Mutations in a minibinder against a Buchnera ferredoxin

The target is the 2Fe-2S ferredoxin of Buchnera aphidicola subsp. Acyrthosiphon pisum, a small iron-sulfur electron carrier. The site spans helices, loops and strands, with aromatic side chains lying beside acidic ones.

Target sequence: MPKVLFLPHKILLPKSIECEAQTGETILTVALRNNIKLEHACEQSCACSTCHCIIKKGFFSLSGWSEKEDDILDKAWGLQSESRLSCQAVIGKSDIEVEIPLYNLNYTVEY

Starting binder, 64 residues: SEEDELFEKVRAMYLRTMKREGPKGMTKREAMMDTLKILRATEDVSERMFNAVRARLERYVANN

All structures and effects on binding are computed, and none has been tested experimentally. Each variant is compared with the reference, the best design so far. Target residues are marked as such; all others belong to the binder.

1. Is there any binding penalty from p.Glu43Pro? Result: None; the prediction is a bonus. In the loop after helix 2, Glu43 touches target Gly58 and Phe60 and hydrogen-bonds to the backbone of target Phe59 and Phe60. Proline keeps only the glycine contact, but its backbone and neighboring Asp44 both bond to target Ser94. Its ring may also steady the loop. This variant becomes the reference.

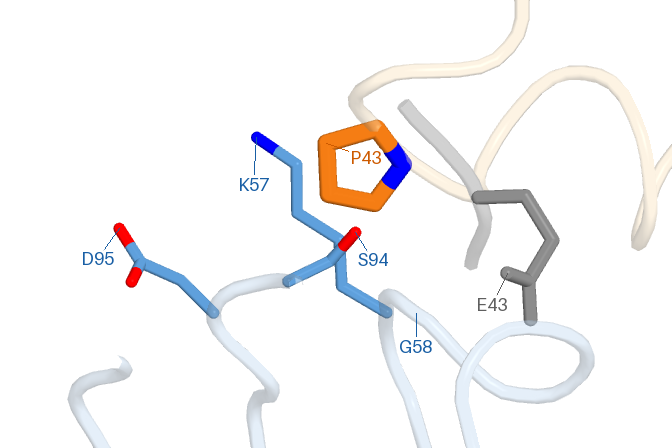
The p.Glu43Pro site near target Lys57, Gly58 and Ser94, with the old binder laid onto the new pose (old side chain gray, new orange, target residues blue). These views use one predicted model apiece and draw its polar contacts as dashes; the text follows the consensus of the predictions, so the two can differ.

2. How does p.Thr42Tyr rate for binding? Result: Very harmful, by prediction. Loop residue Thr42 rests against target Gly58 and Phe60 and bonds to the latter's backbone. Tyrosine bonds to the backbone of target Ser61 instead, and Arg20 loses its salt bridge to target Asp70. The large ring may shift the binder enough to disturb helix 1.

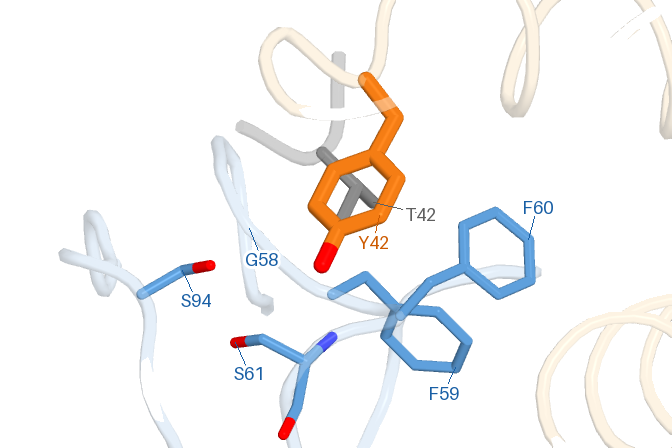
The p.Thr42Tyr site with target Gly58, Phe60 and Ser61.

3. Would p.Thr42Gln hurt the binder's grip? Result: Yes, it is expected to weaken binding. Glutamine preserves threonine's contacts, but Ile38 leaves target Phe59 and Pro43 loses its bond to target Ser94. The longer side chain seems to fit at its neighbors' expense.

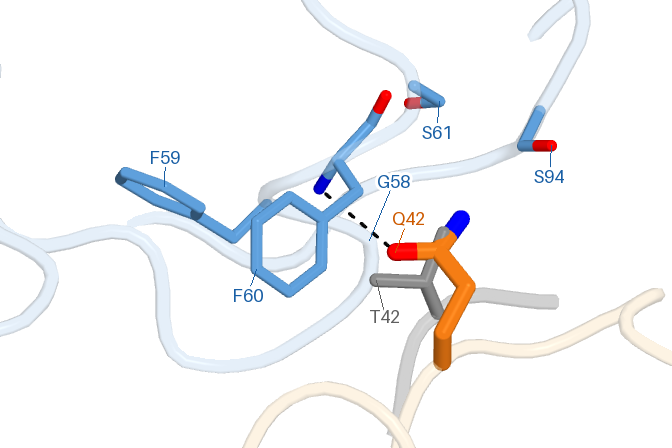
The p.Thr42Gln site with target Gly58, Phe60 and Ser94.

4. Which binds more strongly, p.Thr42His or the reference? Result: The reference, as modeled. Histidine reaches target Ser61 but gives up the backbone bond to target Phe60, while Ile38 and Pro43 suffer the same losses as with glutamine. Extra bulk again appears to unsettle the loop.

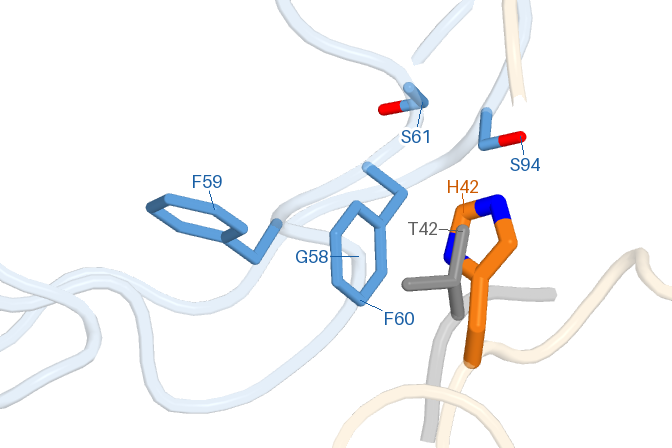
The p.Thr42His site with target Gly58, Phe60 and Ser61.

5. If I introduce p.Met13Phe + p.Arg16Ile + p.Arg20Asn, does binding go down? Result: Yes, predicted binding drops. On helix 1, Phe13 retains methionine's aromatic partners, Ile16 meets target Trp65 and Trp77, and Asn20 touches target Gly78. The arginines' salt bridges to target Asp70 and Asp74 vanish, a plausible cause, although no mutation is isolated here.

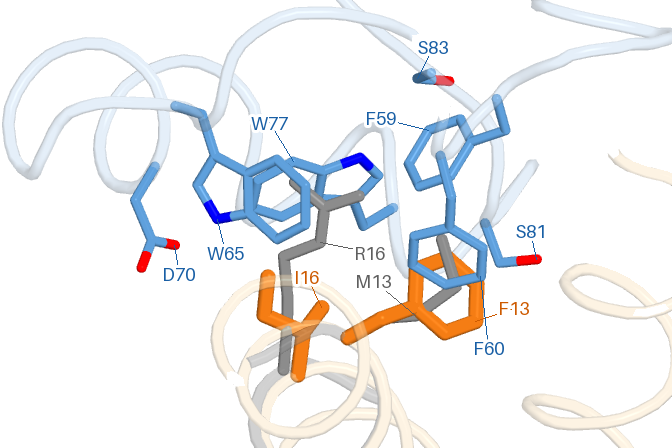
The p.Met13Phe + p.Arg16Ile sites with target Phe59, Phe60, Trp65, Asp70 and Trp77.

6. Does p.Thr42Ile carry a binding penalty? Result: Yes, a large one is predicted. Isoleucine branches like threonine but lacks its hydroxyl, so it may poorly suit the exposed backbone of target Phe60. The modeled complex is too uncertain to confirm this from contacts.

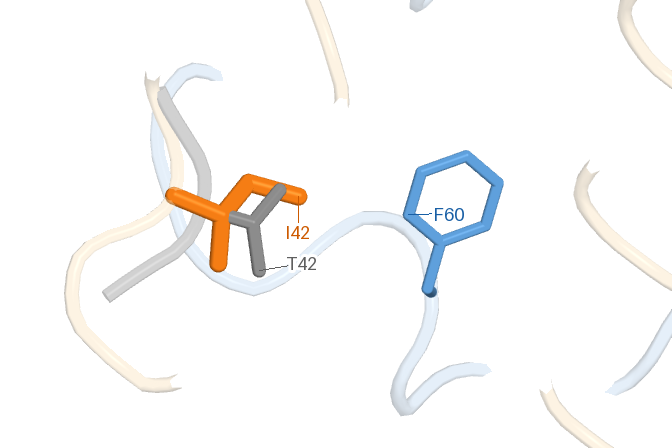
The p.Thr42Ile site near target Phe60, with the old binder laid onto the new pose.

7. How does p.Met13Leu + p.Glu21Tyr + p.Thr42Asp rate? Result: Most likely beneficial, as computed. Leu13 keeps methionine's packing against target Phe59, Phe60 and Trp65. Farther along helix 1, Tyr21 bonds to the backbone of target Leu79, where glutamate had no lasting partner. Short, polar Asp42 retains the backbone bond to target Phe60 in this model. The credit cannot be divided, and all three mutations enter the reference.

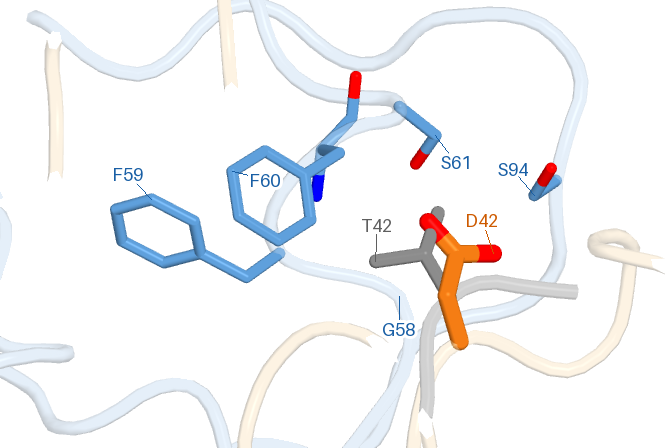
The p.Thr42Asp site with target Gly58, Phe59 and Phe60.

8. Would p.Leu13Gln loosen the binder's grip? Result: No, predicted binding holds steady. Glutamine touches the same three aromatic residues and adds a bond to the backbone of target Ser81, while Tyr21 and Asp42 lose their bonds to the target backbone. Gains and losses may cancel. The reference keeps Leu13.

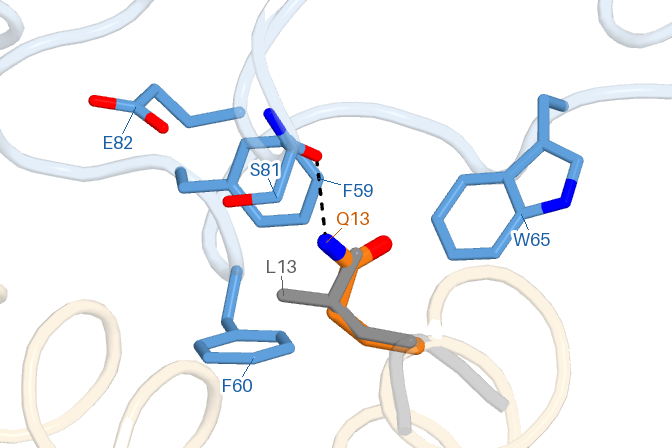
The p.Leu13Gln site with target Phe59, Phe60, Trp65 and Ser81.

9. Which binds more strongly, p.Arg16Trp or the reference? Result: The reference, by a wide predicted margin. Arg16 lies against target Trp65, forms a salt bridge with target Asp70, and bonds to the backbone of target Ser81 and Ser83. Tryptophan hydrogen-bonds to that aspartate and packs along target Leu79 to Ser81, which apparently cannot replace arginine's charge, backbone bonds and aromatic contact.

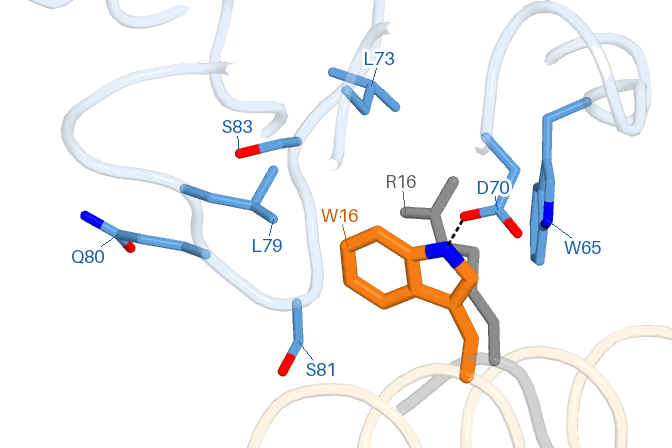
The p.Arg16Trp site with target Trp65, Asp70, Leu79 and Ser81.

10. If I introduce p.Lys37Arg, does binding go down? Result: No, computed binding rises slightly. Lys37, on helix 2, has no consistent target contact, whereas arginine forms a salt bridge with target Glu82, perhaps thanks to its longer reach and broader charged group. Arg37 joins the reference.

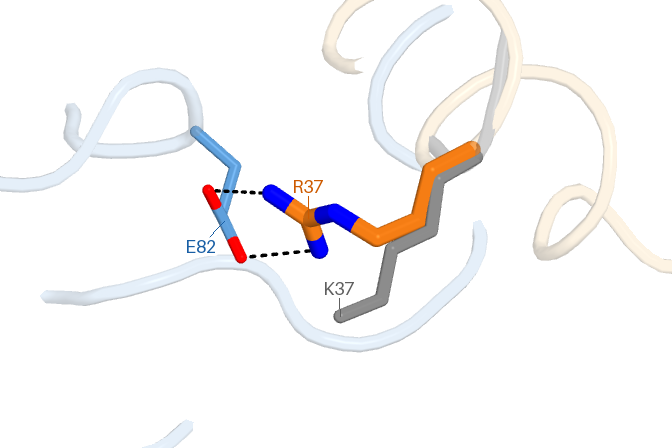
The p.Lys37Arg site with target Glu82.

11. Is there any binding penalty from p.Arg16His? Result: Yes, a heavy one in the model. Histidine still touches target Trp65 and hydrogen-bonds to target Asp70, but the salt bridge and the backbone bonds disappear. Shorter and mostly uncharged, it probably cannot serve all of arginine's partners.

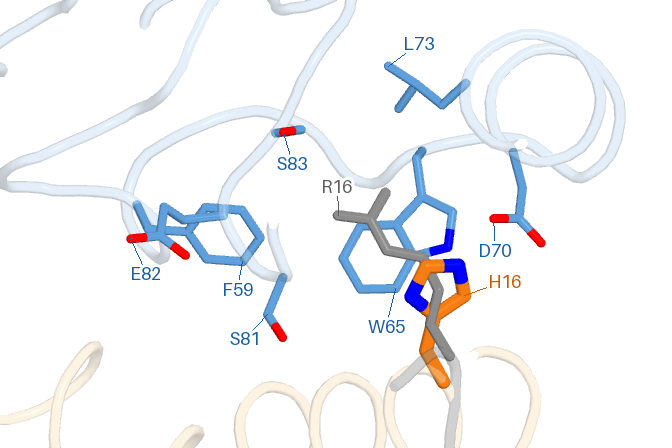
The p.Arg16His site with target Trp65, Asp70, Ser81 and Ser83.

12. How does p.Leu15Glu rate for binding? Result: Most likely neutral, by prediction. Neither side chain makes a lasting target contact from this helix 1 position, which may be why even a new charge matters little. Leu15 stays.

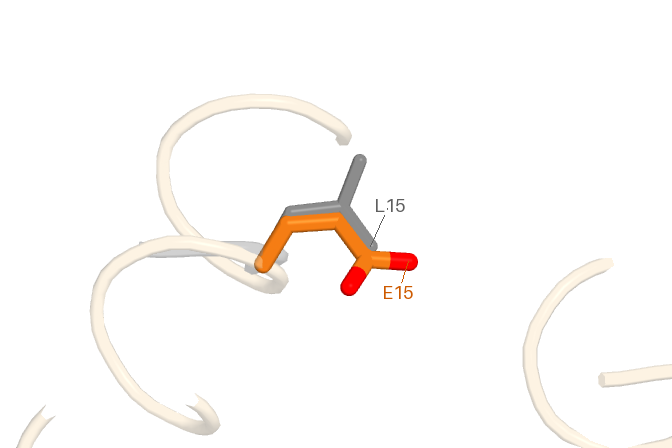
The p.Leu15Glu site, with no target residue near enough to draw.

13. Would p.Arg37Val hurt the binder's grip? Result: Yes, weaker binding is expected. Short, uncharged valine loses the salt bridge to target Glu82. A new one between Glu2 and target Lys93 apparently does not compensate, which supports the value of arginine here.

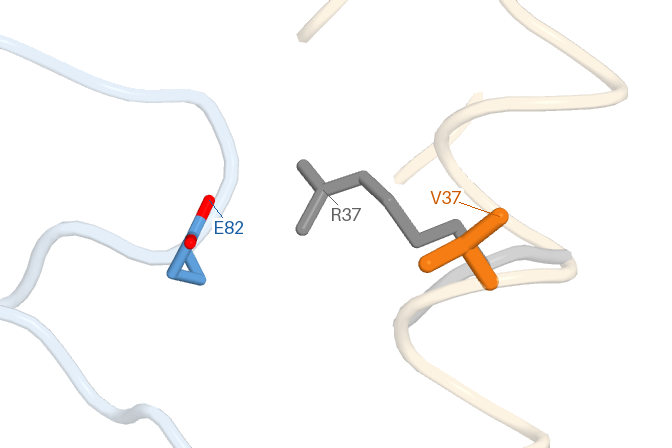
The p.Arg37Val site with target Glu82.

14. Which binds more strongly, p.Thr35Trp + p.Arg37Lys + p.Asp42Val or the reference? Result: The reference is predicted to be far stronger. The variant has no reliable modeled placement, so contacts cannot explain the loss. Tryptophan adds bulk on helix 2 where Thr35 only grazes target Phe60, lysine reverses a slight gain, and valine puts a nonpolar branch in the loop, as isoleucine did. Any of these may contribute.

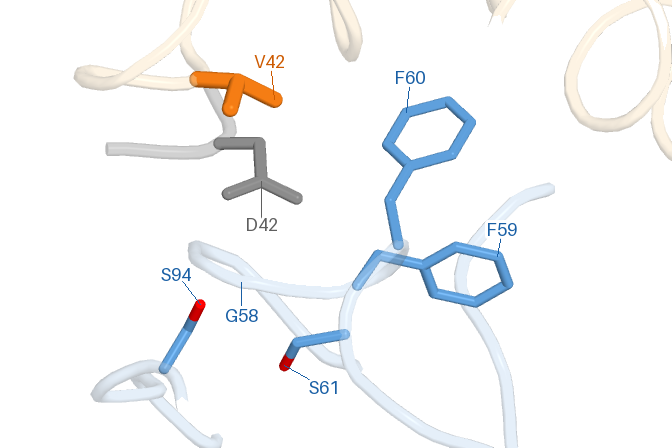
The p.Asp42Val site with target Gly58, Phe59 and Phe60.

15. If I introduce p.Leu13Ile, does binding go down? Result: Yes, modeled binding drops sharply. Both isomers touch target Phe59, Phe60 and Trp65, so the contacts do not account for it. Isoleucine branches next to the backbone, unlike leucine, methionine or glutamine, and may fit the helix or the aromatic patch less well.

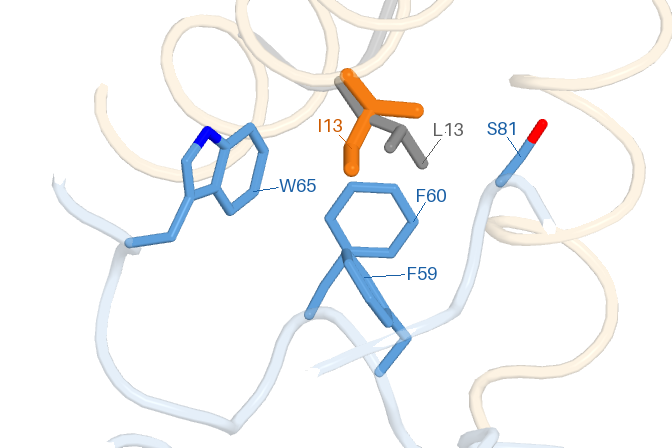
The p.Leu13Ile site with target Phe59, Phe60 and Trp65.

16. Does p.Thr17Leu + p.Asp34Lys + p.Arg48Lys carry a binding penalty? Result: Yes, a penalty is predicted. Leu17 on helix 1 and Lys34 on helix 2 both lean on target Ser81, but Asp34's hydrogen bond to it is gone. Tyr21 also loses its bond and Arg37 its salt bridge. Position 48, on helix 3, stays out of contact, so the other two mutations are likelier causes.

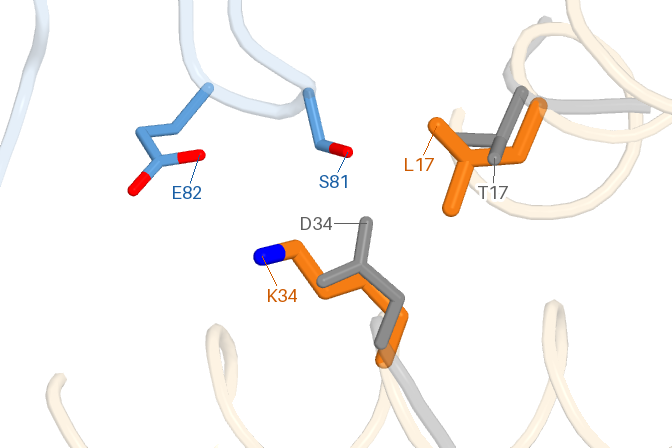
The p.Thr17Leu + p.Asp34Lys sites with target Ser81 and Glu82.

17. How does p.Asp34Ile + p.Ala41Glu + p.Asp42Gln rate? Result: Most likely neutral, as computed. Ile34 forfeits the bond to target Ser81, but Thr17 supplies one. Glu41, ending helix 2, meets target Lys57 and bonds backbone to backbone with target Gly58, both of which alanine only brushed. Gln42 bonds to the backbone of target Phe59 and Phe60. These changes may offset one another, and the reference stands.

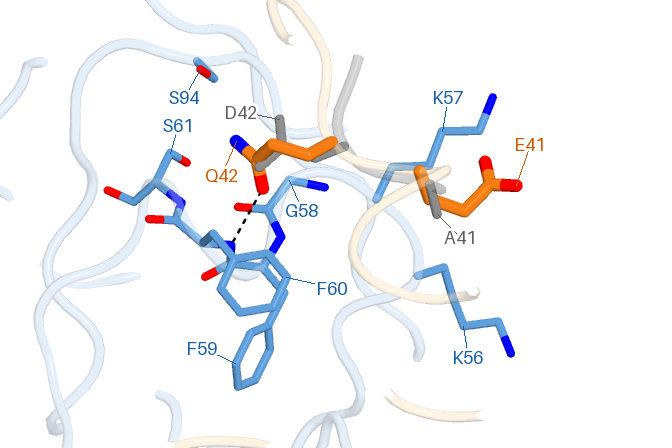
The p.Ala41Glu + p.Asp42Gln sites with target Lys57, Gly58, Phe59 and Phe60.

18. Would p.Arg16Tyr + p.Ile38Gln + p.Leu39Tyr loosen the binder's grip? Result: Yes, predicted binding is much weaker. The variant removes Arg16's charge and alters two helix 2 residues that cover target Phe60, making one polar and the other bulkier. No dependable complex emerges, so the cause remains unresolved.

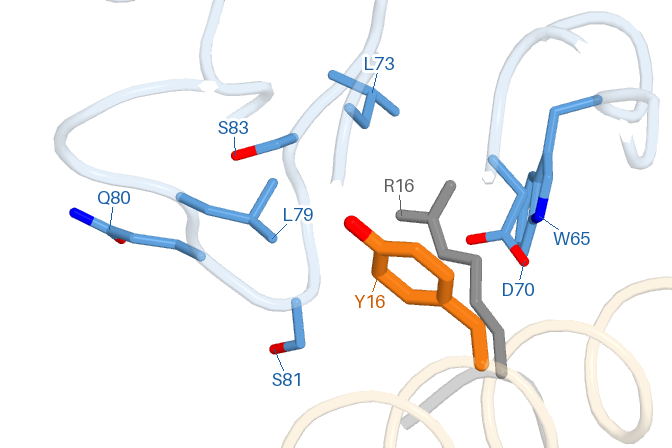
The p.Arg16Tyr site with target Trp65, Asp70 and Ser81.

19. Which binds more strongly, p.Lys9Ile or the reference? Result: The reference, by prediction. Lys9, on helix 1, both lies against target Phe60 and bonds to its backbone. Isoleucine keeps only the packing, suggesting that lysine's amino group matters as well as its hydrocarbon stem.

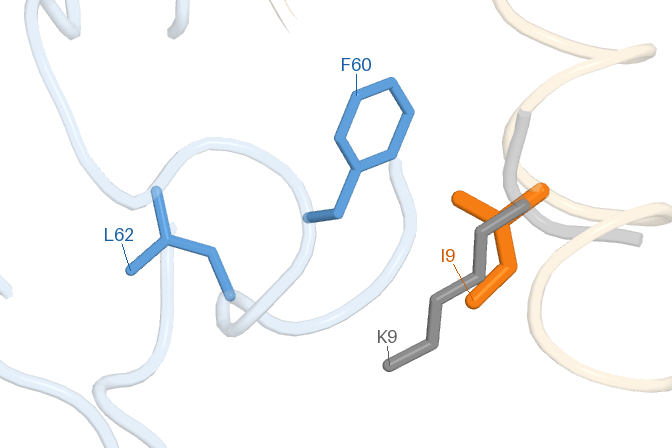
The p.Lys9Ile site with target Phe60 and Leu62.

The best design is variant 10, carrying p.Met13Leu + p.Glu21Tyr + p.Lys37Arg + p.Thr42Asp + p.Glu43Pro. It is predicted to bind far better than the start, and its interface is modeled with confidence.

Final sequence: SEEDELFEKVRALYLRTMKRYGPKGMTKREAMMDTLRILRADPDVSERMFNAVRARLERYVANN

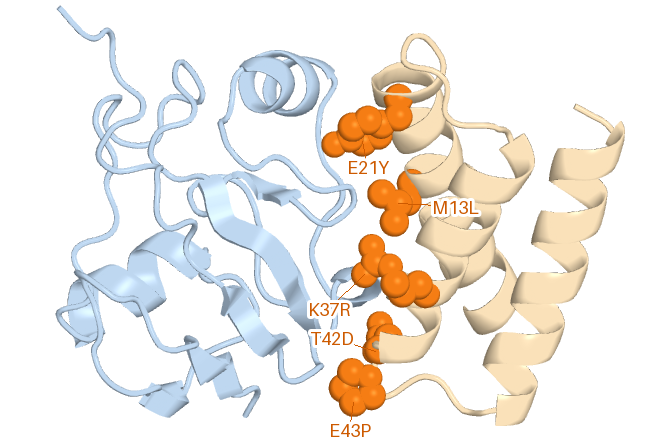
The final complex, with the target pale blue, the binder pale orange and side chains that differ from the start as orange spheres.

Against this target, the predictions favor nonpolar cover for target Phe59, Phe60 and Trp65, supplied by Leu6, Val10, Ala12, Leu13, Ile38 and Leu39, though glutamine serves about equally at position 13. They favor positive side chains opposite the acids: Arg16, Lys19 and Arg20 at the patch formed by target Asp70 and Asp74, and Arg37 at target Glu82. Hydrogen bonds from Lys9, Tyr21 and Asp34 accompany these, and the preferred loop has a small polar residue at 42 followed by Pro43.

The predictions disfavor aromatic replacements for Arg16, isoleucine at 9 or 13, valine at 37, and rings or branched nonpolar side chains at 42.